# Side-chain replacements in a nanobody against a bacterial ferredoxin-type protein

The target was a bacterial 4Fe-4S ferredoxin-type domain-containing protein.

Target sequence: MKNKTAKPKIDIERCKGCLLCVSVCPGKALALSGELNERGLRYVILKDTDKCTGCGMCALVCPDCAIEIKS

Starting nanobody, numbered sequentially along the chain: QVQLVESGGGSVQAGGSLRLSCAASGSISSISALAWFRQAPGKGREGVAVIYEGIKISDAVKGRFTISQDNAKNTLYLQMNSLKPEDTAMYYCAAYKLRESSSGSHYGGKEQYWGQGTQVTVSS

Predicted structure:
């Protein structure tokens, strides 16, 4: 499927679950996972791709640089 | 509990400048992040800049736009220089109250506040 809206790709091992990206997401498309990464931390996932409009704010704010906006 | 009102939009020729303001009122003492978004016709909302423990600016406008706030933290500004037609959009101010939680509580969606927007139109 061609994707005309860039979507966040989360590096789960860099993410420390601070939830800043969840807090700033206009569409509420992100959520904290129910799983742990290899460091024992809950990480953020793109829960609902249809709610993401590709605004990029999540990548902009991430202190761990764990989010890349990819199309 | 928080009201945001944008102003300062208008029409300008390419290469021009505009300064947007966002006045915040209500229970603003616990606002922890402030941002500008924009939405061009037929497109999704796009993050422009944010203040949260520092300033971050999107690559699309880096070097041309500057985000700032006054010392009382009740007015957010966006200085837009070297404007291009692709900057034409409705510009929105956003404010976030991040509730601290040792348990990792998720308050993002409940603590977002938005203005009604101010239109910026850049003609070639």
């Amino acid at each position: 499927m061609k994707n005309k809206t860039a979507k966040p790709k989360i590096d789960i091992e860099r993410c420390k679950g601070c939830l800043l990206c969840v807090s700033v997401c206009p569409g509420k498309a992100l959520a904290l996972s129910g799983e742990l990464n290899e460091r024992g931390l809950r990480y953020v996932i793109l829960k609902d791709t249809d709610k993401c409009t590709g605004c990029g704010m999540c990548a902009l704010v991430c202190p761990d640089c764990a989010i890349e906006i990819k199309s | 509990q928080v009201q945001l009102v944008e102003s300062g939009g208008g029409s300008v020729q390419a290469g021009g400048s505009l300064r947007l303001s966002c006045a915040a009122s209500g229970s603003i003492s616990s606002i922890s992040a402030l941002a500008w978004f924009r939405q061009a016709p037929g497109k999704g909302r796009e993050g422009v800049a944010v203040i949260y423990e520092g300033i971050k600016i999107s690559d699309a406008v880096k070097g041309r736009f500057t985000i700032s706030q006054d010392n009382a933290k009740n007015t957010l500004y966006l200085q837009m220089n070297s404007l291009k037609p692709e900057d034409t959009a409705m510009y929105y101010c956003a404010a976030y109250k991040l509730r601290e939680s040792s348990s990792g509580s998720h308050y993002g969606g409940k603590e977002q506040y938005w203005g009604q927007g101010t239109q910026v139109t850049v003609s070639s």

None of these binders was made or assayed, and all structures and binding effects were computed.

## CDR3 and the target surface around S23 and V24

The first candidate, Y96→D, was predicted to bind less tightly than the starting design. In the binder's CDR3, Y96 had packed against target S23 and V24 and hydrogen-bonded to the V24 backbone. A short, charged aspartate probably could not cover this surface, and no reliable pose emerged.

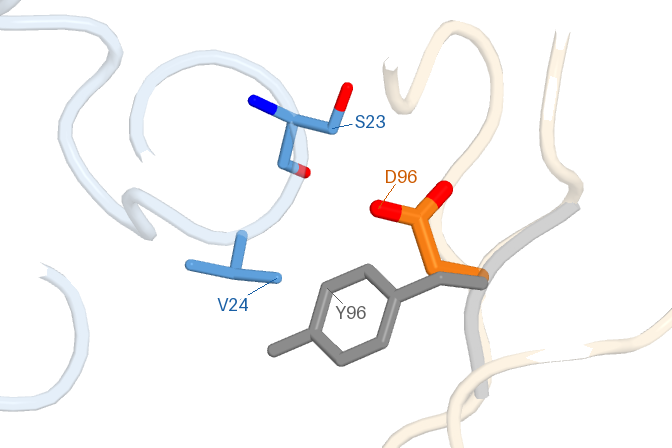
Y96→D overlaid on the earlier pose near target S23 and V24, with the old side chain gray, the new one orange and target residues blue. The close-ups each come from a single predicted structure, whose polar contacts are dashed; the text follows the consensus of the predictions, so the two can differ.

Together, Y96→W, L98→F and Y107→I were expected to weaken binding. Binder L98 had rested against target L20, whereas Y107 had no steady partner. Keeping an aromatic ring at position 96 did not secure a pose, although no single replacement could be blamed.

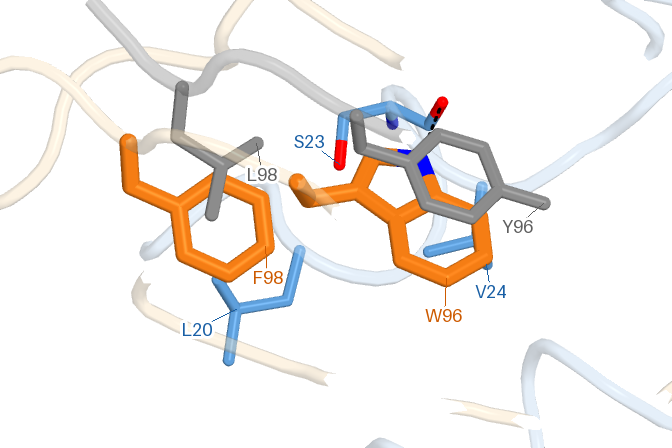
Y96→W and L98→F beside target L20, S23 and V24.

A candidate with I57→V, H106→Y and Q112→M showed far weaker predicted binding than the starting design. Binder I57, in CDR2, had only grazed target L60, as H106 had grazed L19 and L32. Methionine could not reproduce the hydrogen bonding of binder Q112 to the backbone of target S23 and C25, but its share in the loss was unknown, and the pose was uncertain.

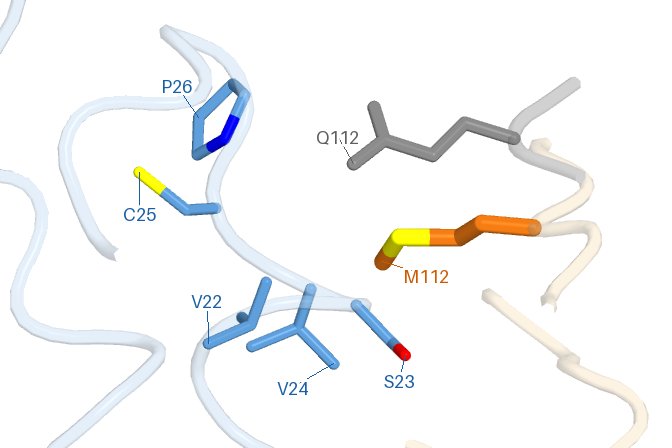
Q112→M beside target V22 to P26.

The binder bearing G109→Y underperformed the starting design in the predictions. This CDR3 glycine had no stable target contact, and the variant could not be placed reliably. The contacts offered no explanation, though the loop may have needed glycine's flexibility.

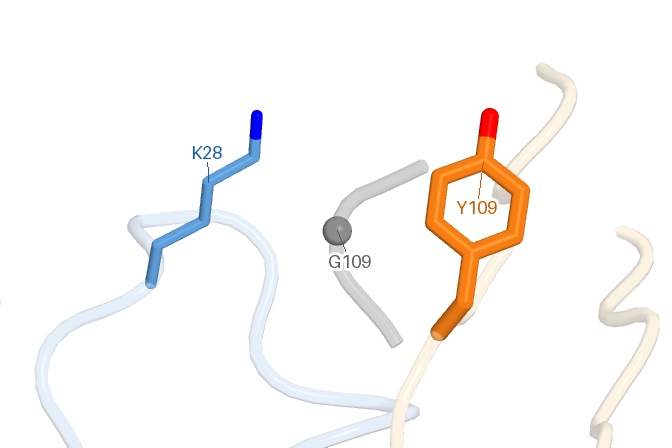
G109→Y overlaid on the earlier pose near target K28.

Applied together, Y96→N, G108→P and Q112→N strongly disfavored predicted binding. They shortened two side chains that had hydrogen-bonded to the target backbone and put a rigid proline at a position with no steady contact. Any of these might have left the pose unresolved.

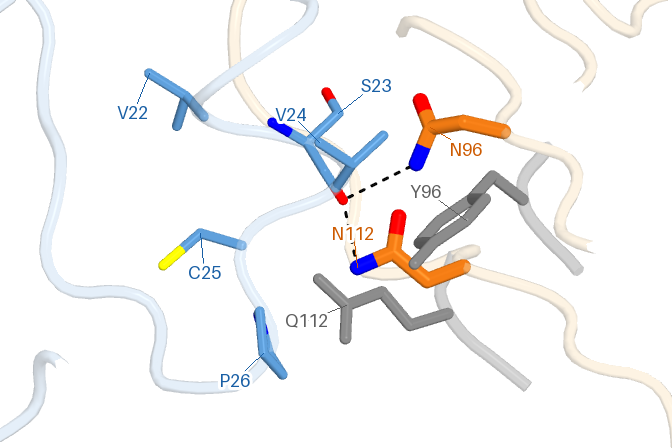
Q112→N and Y96→N beside target V22 to P26.

The variant with S58→W, Y96→M and S105→T was modelled as binding less tightly than the starting design, with no dependable pose. Binder S58, in CDR2, had merely brushed target L60, and S105 had brushed L19. Losing the Y96 ring was a plausible but unisolated cause.

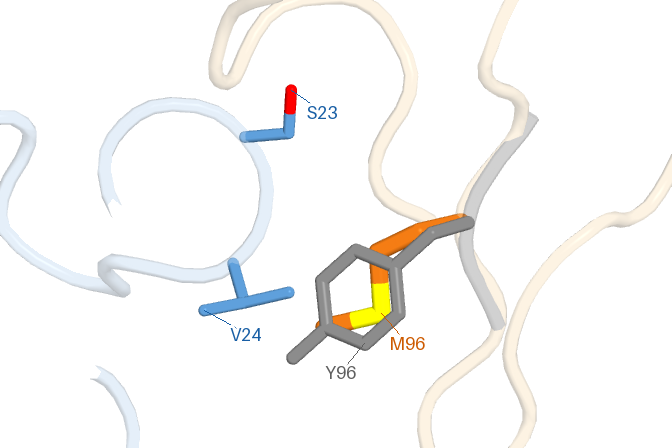
Y96→M overlaid on the earlier pose near target S23 and V24.

Q112→E alone was expected to weaken binding. Glutamate retained glutamine's shape but lacked the amide hydrogens that could bond to the backbone of target S23 and C25. This might have mattered in the starting design, although the new pose was too uncertain to tell.

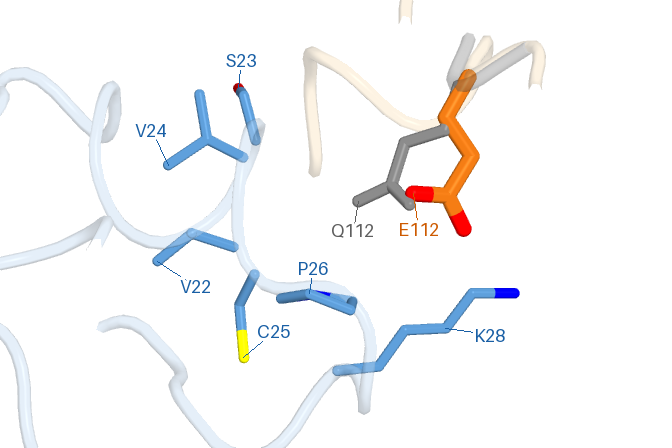
Q112→E overlaid on the earlier pose near target S23, C25 and K28.

The Y96→Q candidate was predicted to show weaker binding than the starting design. Glutamine could still donate a hydrogen bond, but it offered no broad ring to target S23 and V24, and no settled pose was found. Polarity alone seemed insufficient.

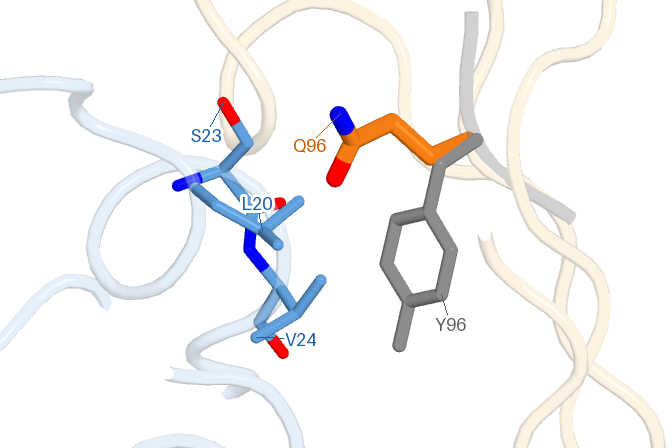
Y96→Q overlaid on the earlier pose near target L20, S23 and V24.

The binder bearing Y96→K fell far below the starting design in predicted binding and lacked a trustworthy pose. A flexible, charged chain probably suited the nonpolar side chain of target V24 poorly.

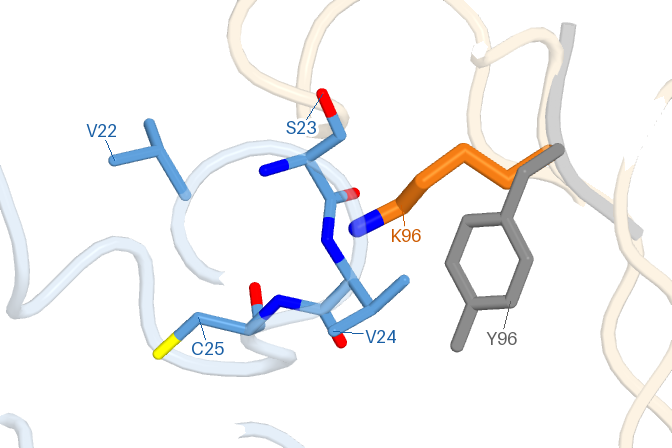
Y96→K overlaid on the earlier pose near target V22 to C25.

## The CDRs and the target's helical surface

Applied to the starting design, A35→P, V50→L and G109→K strongly disfavored computed binding. Binder A35, in CDR1, had lightly touched target M57, and V50, in CDR2, had packed against M57, L60 and V61. Proline might have distorted the binder's strand, but with G109 also replaced and no clear pose, the cause remained open.

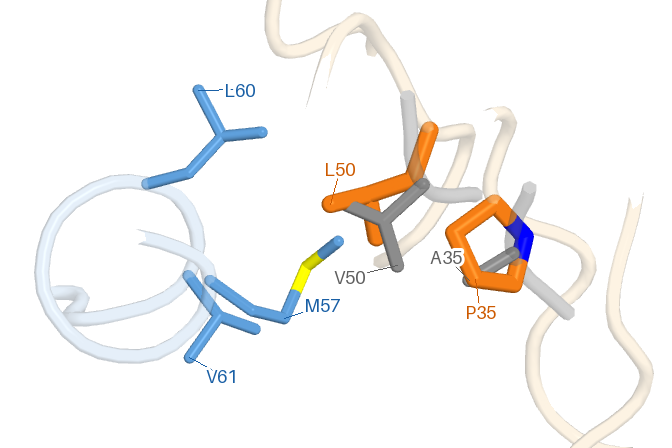
V50→L and A35→P beside target M57, L60 and V61.

The Y96→L variant was predicted to bind less tightly than the starting design, and its placement was uncertain. Leucine was hydrophobic but lacked tyrosine's flat ring and hydroxyl, suggesting that hydrophobicity alone did not satisfy target S23 and V24.

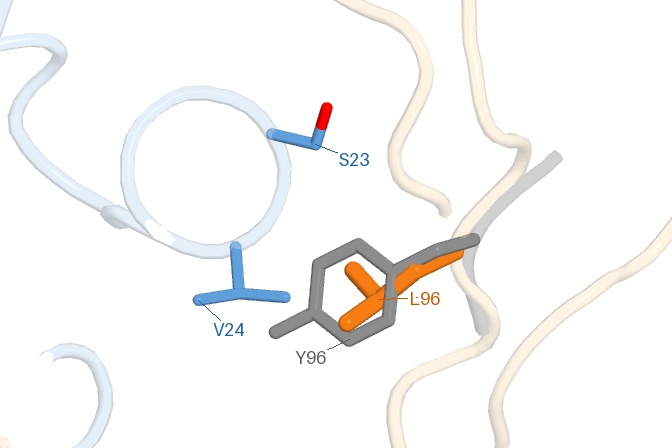
Y96→L overlaid on the earlier pose near target S23 and V24.

The combination of V50→M, L98→F and S105→Y was expected to improve binding, and it became the best design so far. Binder M50 kept target M57 and V61 and exchanged L60 for V24. F98 extended the leucine's contact with L20 to S23, V24 and V61, while Y105 found no steady partner. Elsewhere, binder Y52 reached V61, and framework R45 formed a backbone hydrogen bond with target T53. The larger nonpolar side chains may have filled the space between the target's helices better, but their contributions were not separated here.

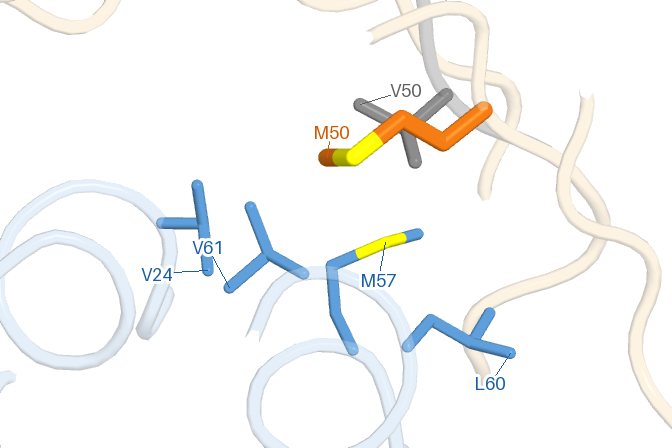
V50→M beside target V24, M57, L60 and V61.

## CDR3 and the target segments from K16 to P26

A candidate adding Y96→R, H106→L and Y107→N showed weaker computed binding than the best design so far. The binder adopted a different pose. Position 96 left target S23 and V24, and the arginine packed against L60 and hydrogen-bonded to the backbone of A59, L60 and C62. Binder L106 met target I69 through a backbone hydrogen bond and touched S71, where histidine had grazed C18 and L20. Position 107 moved from target C18 to E68. These new contacts apparently did not compensate for those abandoned.

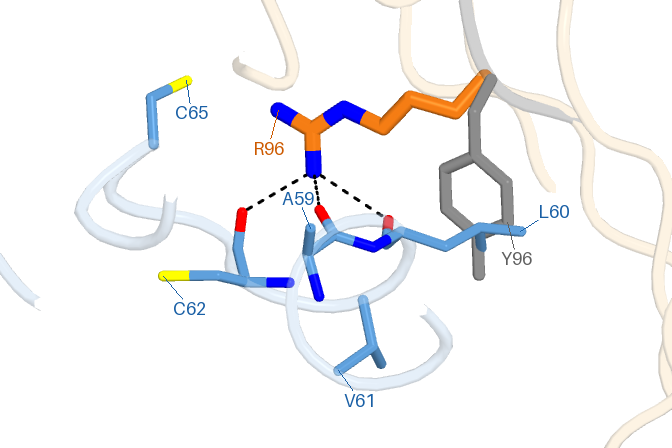
Y96→R near target A59 to C62 and C65, with the old binder overlaid on the new pose.

The binder bearing Y107→I outperformed the best design so far in the predictions, and the replacement was kept. Tyrosine had packed against target C18, whereas isoleucine only skimmed C18 and L20. However, binder Y105 now lay against target K16 and C18, and H106 against L20. The smaller side chain may have let its neighbours settle.

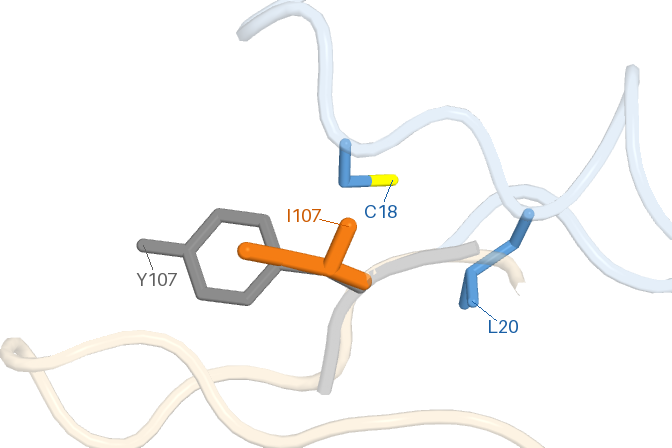
Y107→I beside target C18 and L20.

Applied to that design, Q112→D favored predicted binding and was also carried forward. Aspartate gave up the hydrogen bonding to target S23 and C25 and made no lasting contact. In the framework, R45 traded its bond with target T53 for packing against P26, and F37 lost C55 and M57. Binder K56, in CDR2, gained a hydrogen bond to the L60 backbone. The benefit thus seemed indirect. Glutamate had fared worse in the starting design, so either side-chain length or the intervening replacements may have mattered.

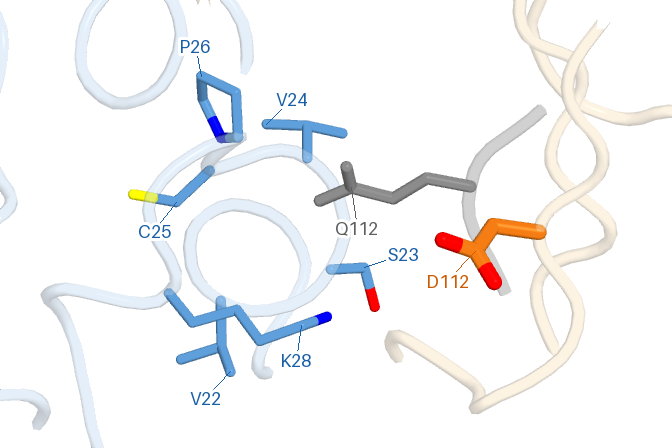
Q112→D beside target V22 to P26 and K28.

## The binder residues around target L20

The Y52→W variant was predicted to bind about as tightly as the best design so far and was not kept. At this CDR2 position, tryptophan retained target V61 but lost L20, and binder K56 lost its bond to L60. Binder Y96 gained packing against S23, and F98 against V24, perhaps offsetting the losses.

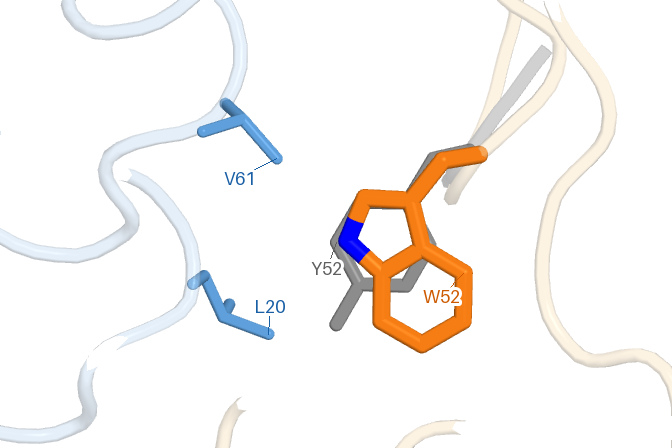
Y52→W beside target L20 and V61.

G108→L was expected to weaken binding greatly. In the best design so far, this CDR3 glycine formed a backbone-to-backbone hydrogen bond with target C18, and the variant yielded no credible pose. So close an approach probably required glycine's small size or conformational freedom.

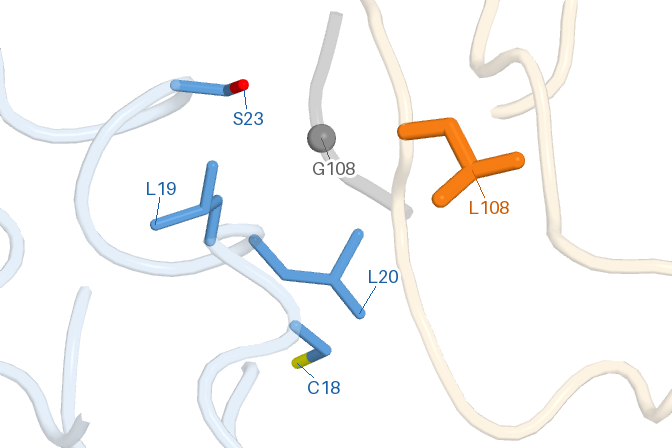
G108→L overlaid on the earlier pose near target C18, L19, L20 and S23.

The reversion F98→L was predicted to give far weaker binding than the best design so far. Phenylalanine had packed against target L20, but leucine only brushed L20, S23 and V24, and the pose shifted. Binder F37 regained C55 and M57, and G47 formed a backbone hydrogen bond with C55, while R45 lost P26, Y52 lost V61 and K56 lost its bond to L60. This isolated replacement suggested that the ring helped seat the whole interface.

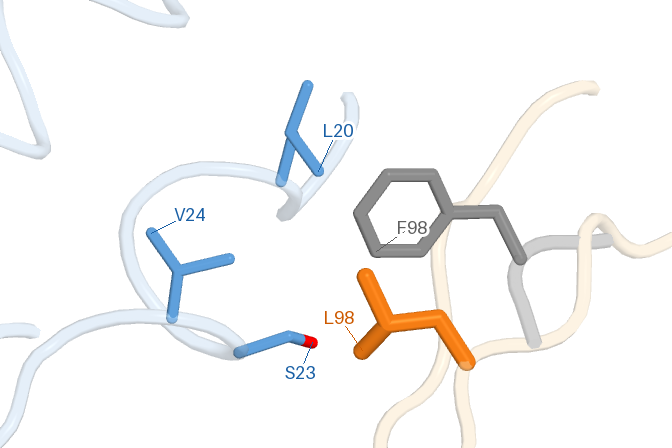
F98→L beside target L20, S23 and V24.

## The interface as a whole

The best design overall carried V50→M, L98→F, S105→Y, Y107→I and Q112→D. It was predicted to bind far better than the starting design, although its interface was modelled with only moderate confidence.

Its sequence was: QVQLVESGGGSVQAGGSLRLSCAASGSISSISALAWFRQAPGKGREGVAMIYEGIKISDAVKGRFTISQDNAKNTLYLQMNSLKPEDTAMYYCAAYKFRESSSGYHIGGKEDYWGQGTQVTVSS

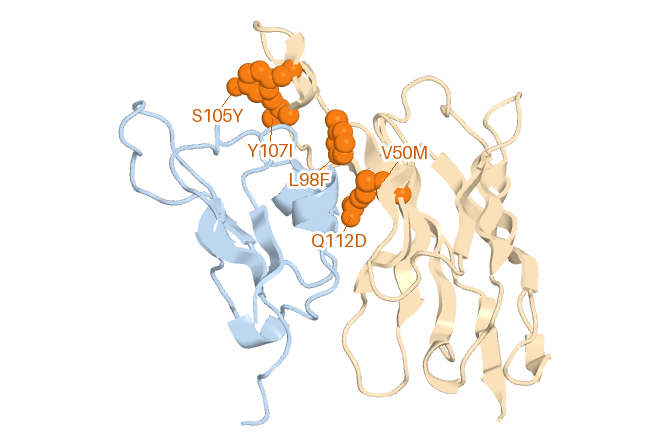
The final complex, with the target pale blue, the binder pale orange and the side chains that differ from the start shown as orange spheres.

The predictions favored nonpolar and aromatic side chains over the target's helical L20, V24, M57 and V61. Binder F98 against L20 and Y96 against V24 had the clearest support, and every candidate replacing Y96 ranked below its parent. M50 covered V24, M57 and V61, though it was never tested alone, and position 52 accepted either tyrosine or tryptophan. At the margins, binder F37 and R45 met target P26, K56 bonded to the L60 backbone, and Y105 and H106 covered K16, C18 and L20.

The models also favored glycine at binder positions 108 and 109, which ended in backbone hydrogen bonds with target C18 and S23. Isoleucine at 107 and aspartate at 112 were preferred in the later designs despite making little direct contact. The main changes to avoid were losing tyrosine at 96, returning to leucine at 98, and putting bulky side chains in place of those two glycines.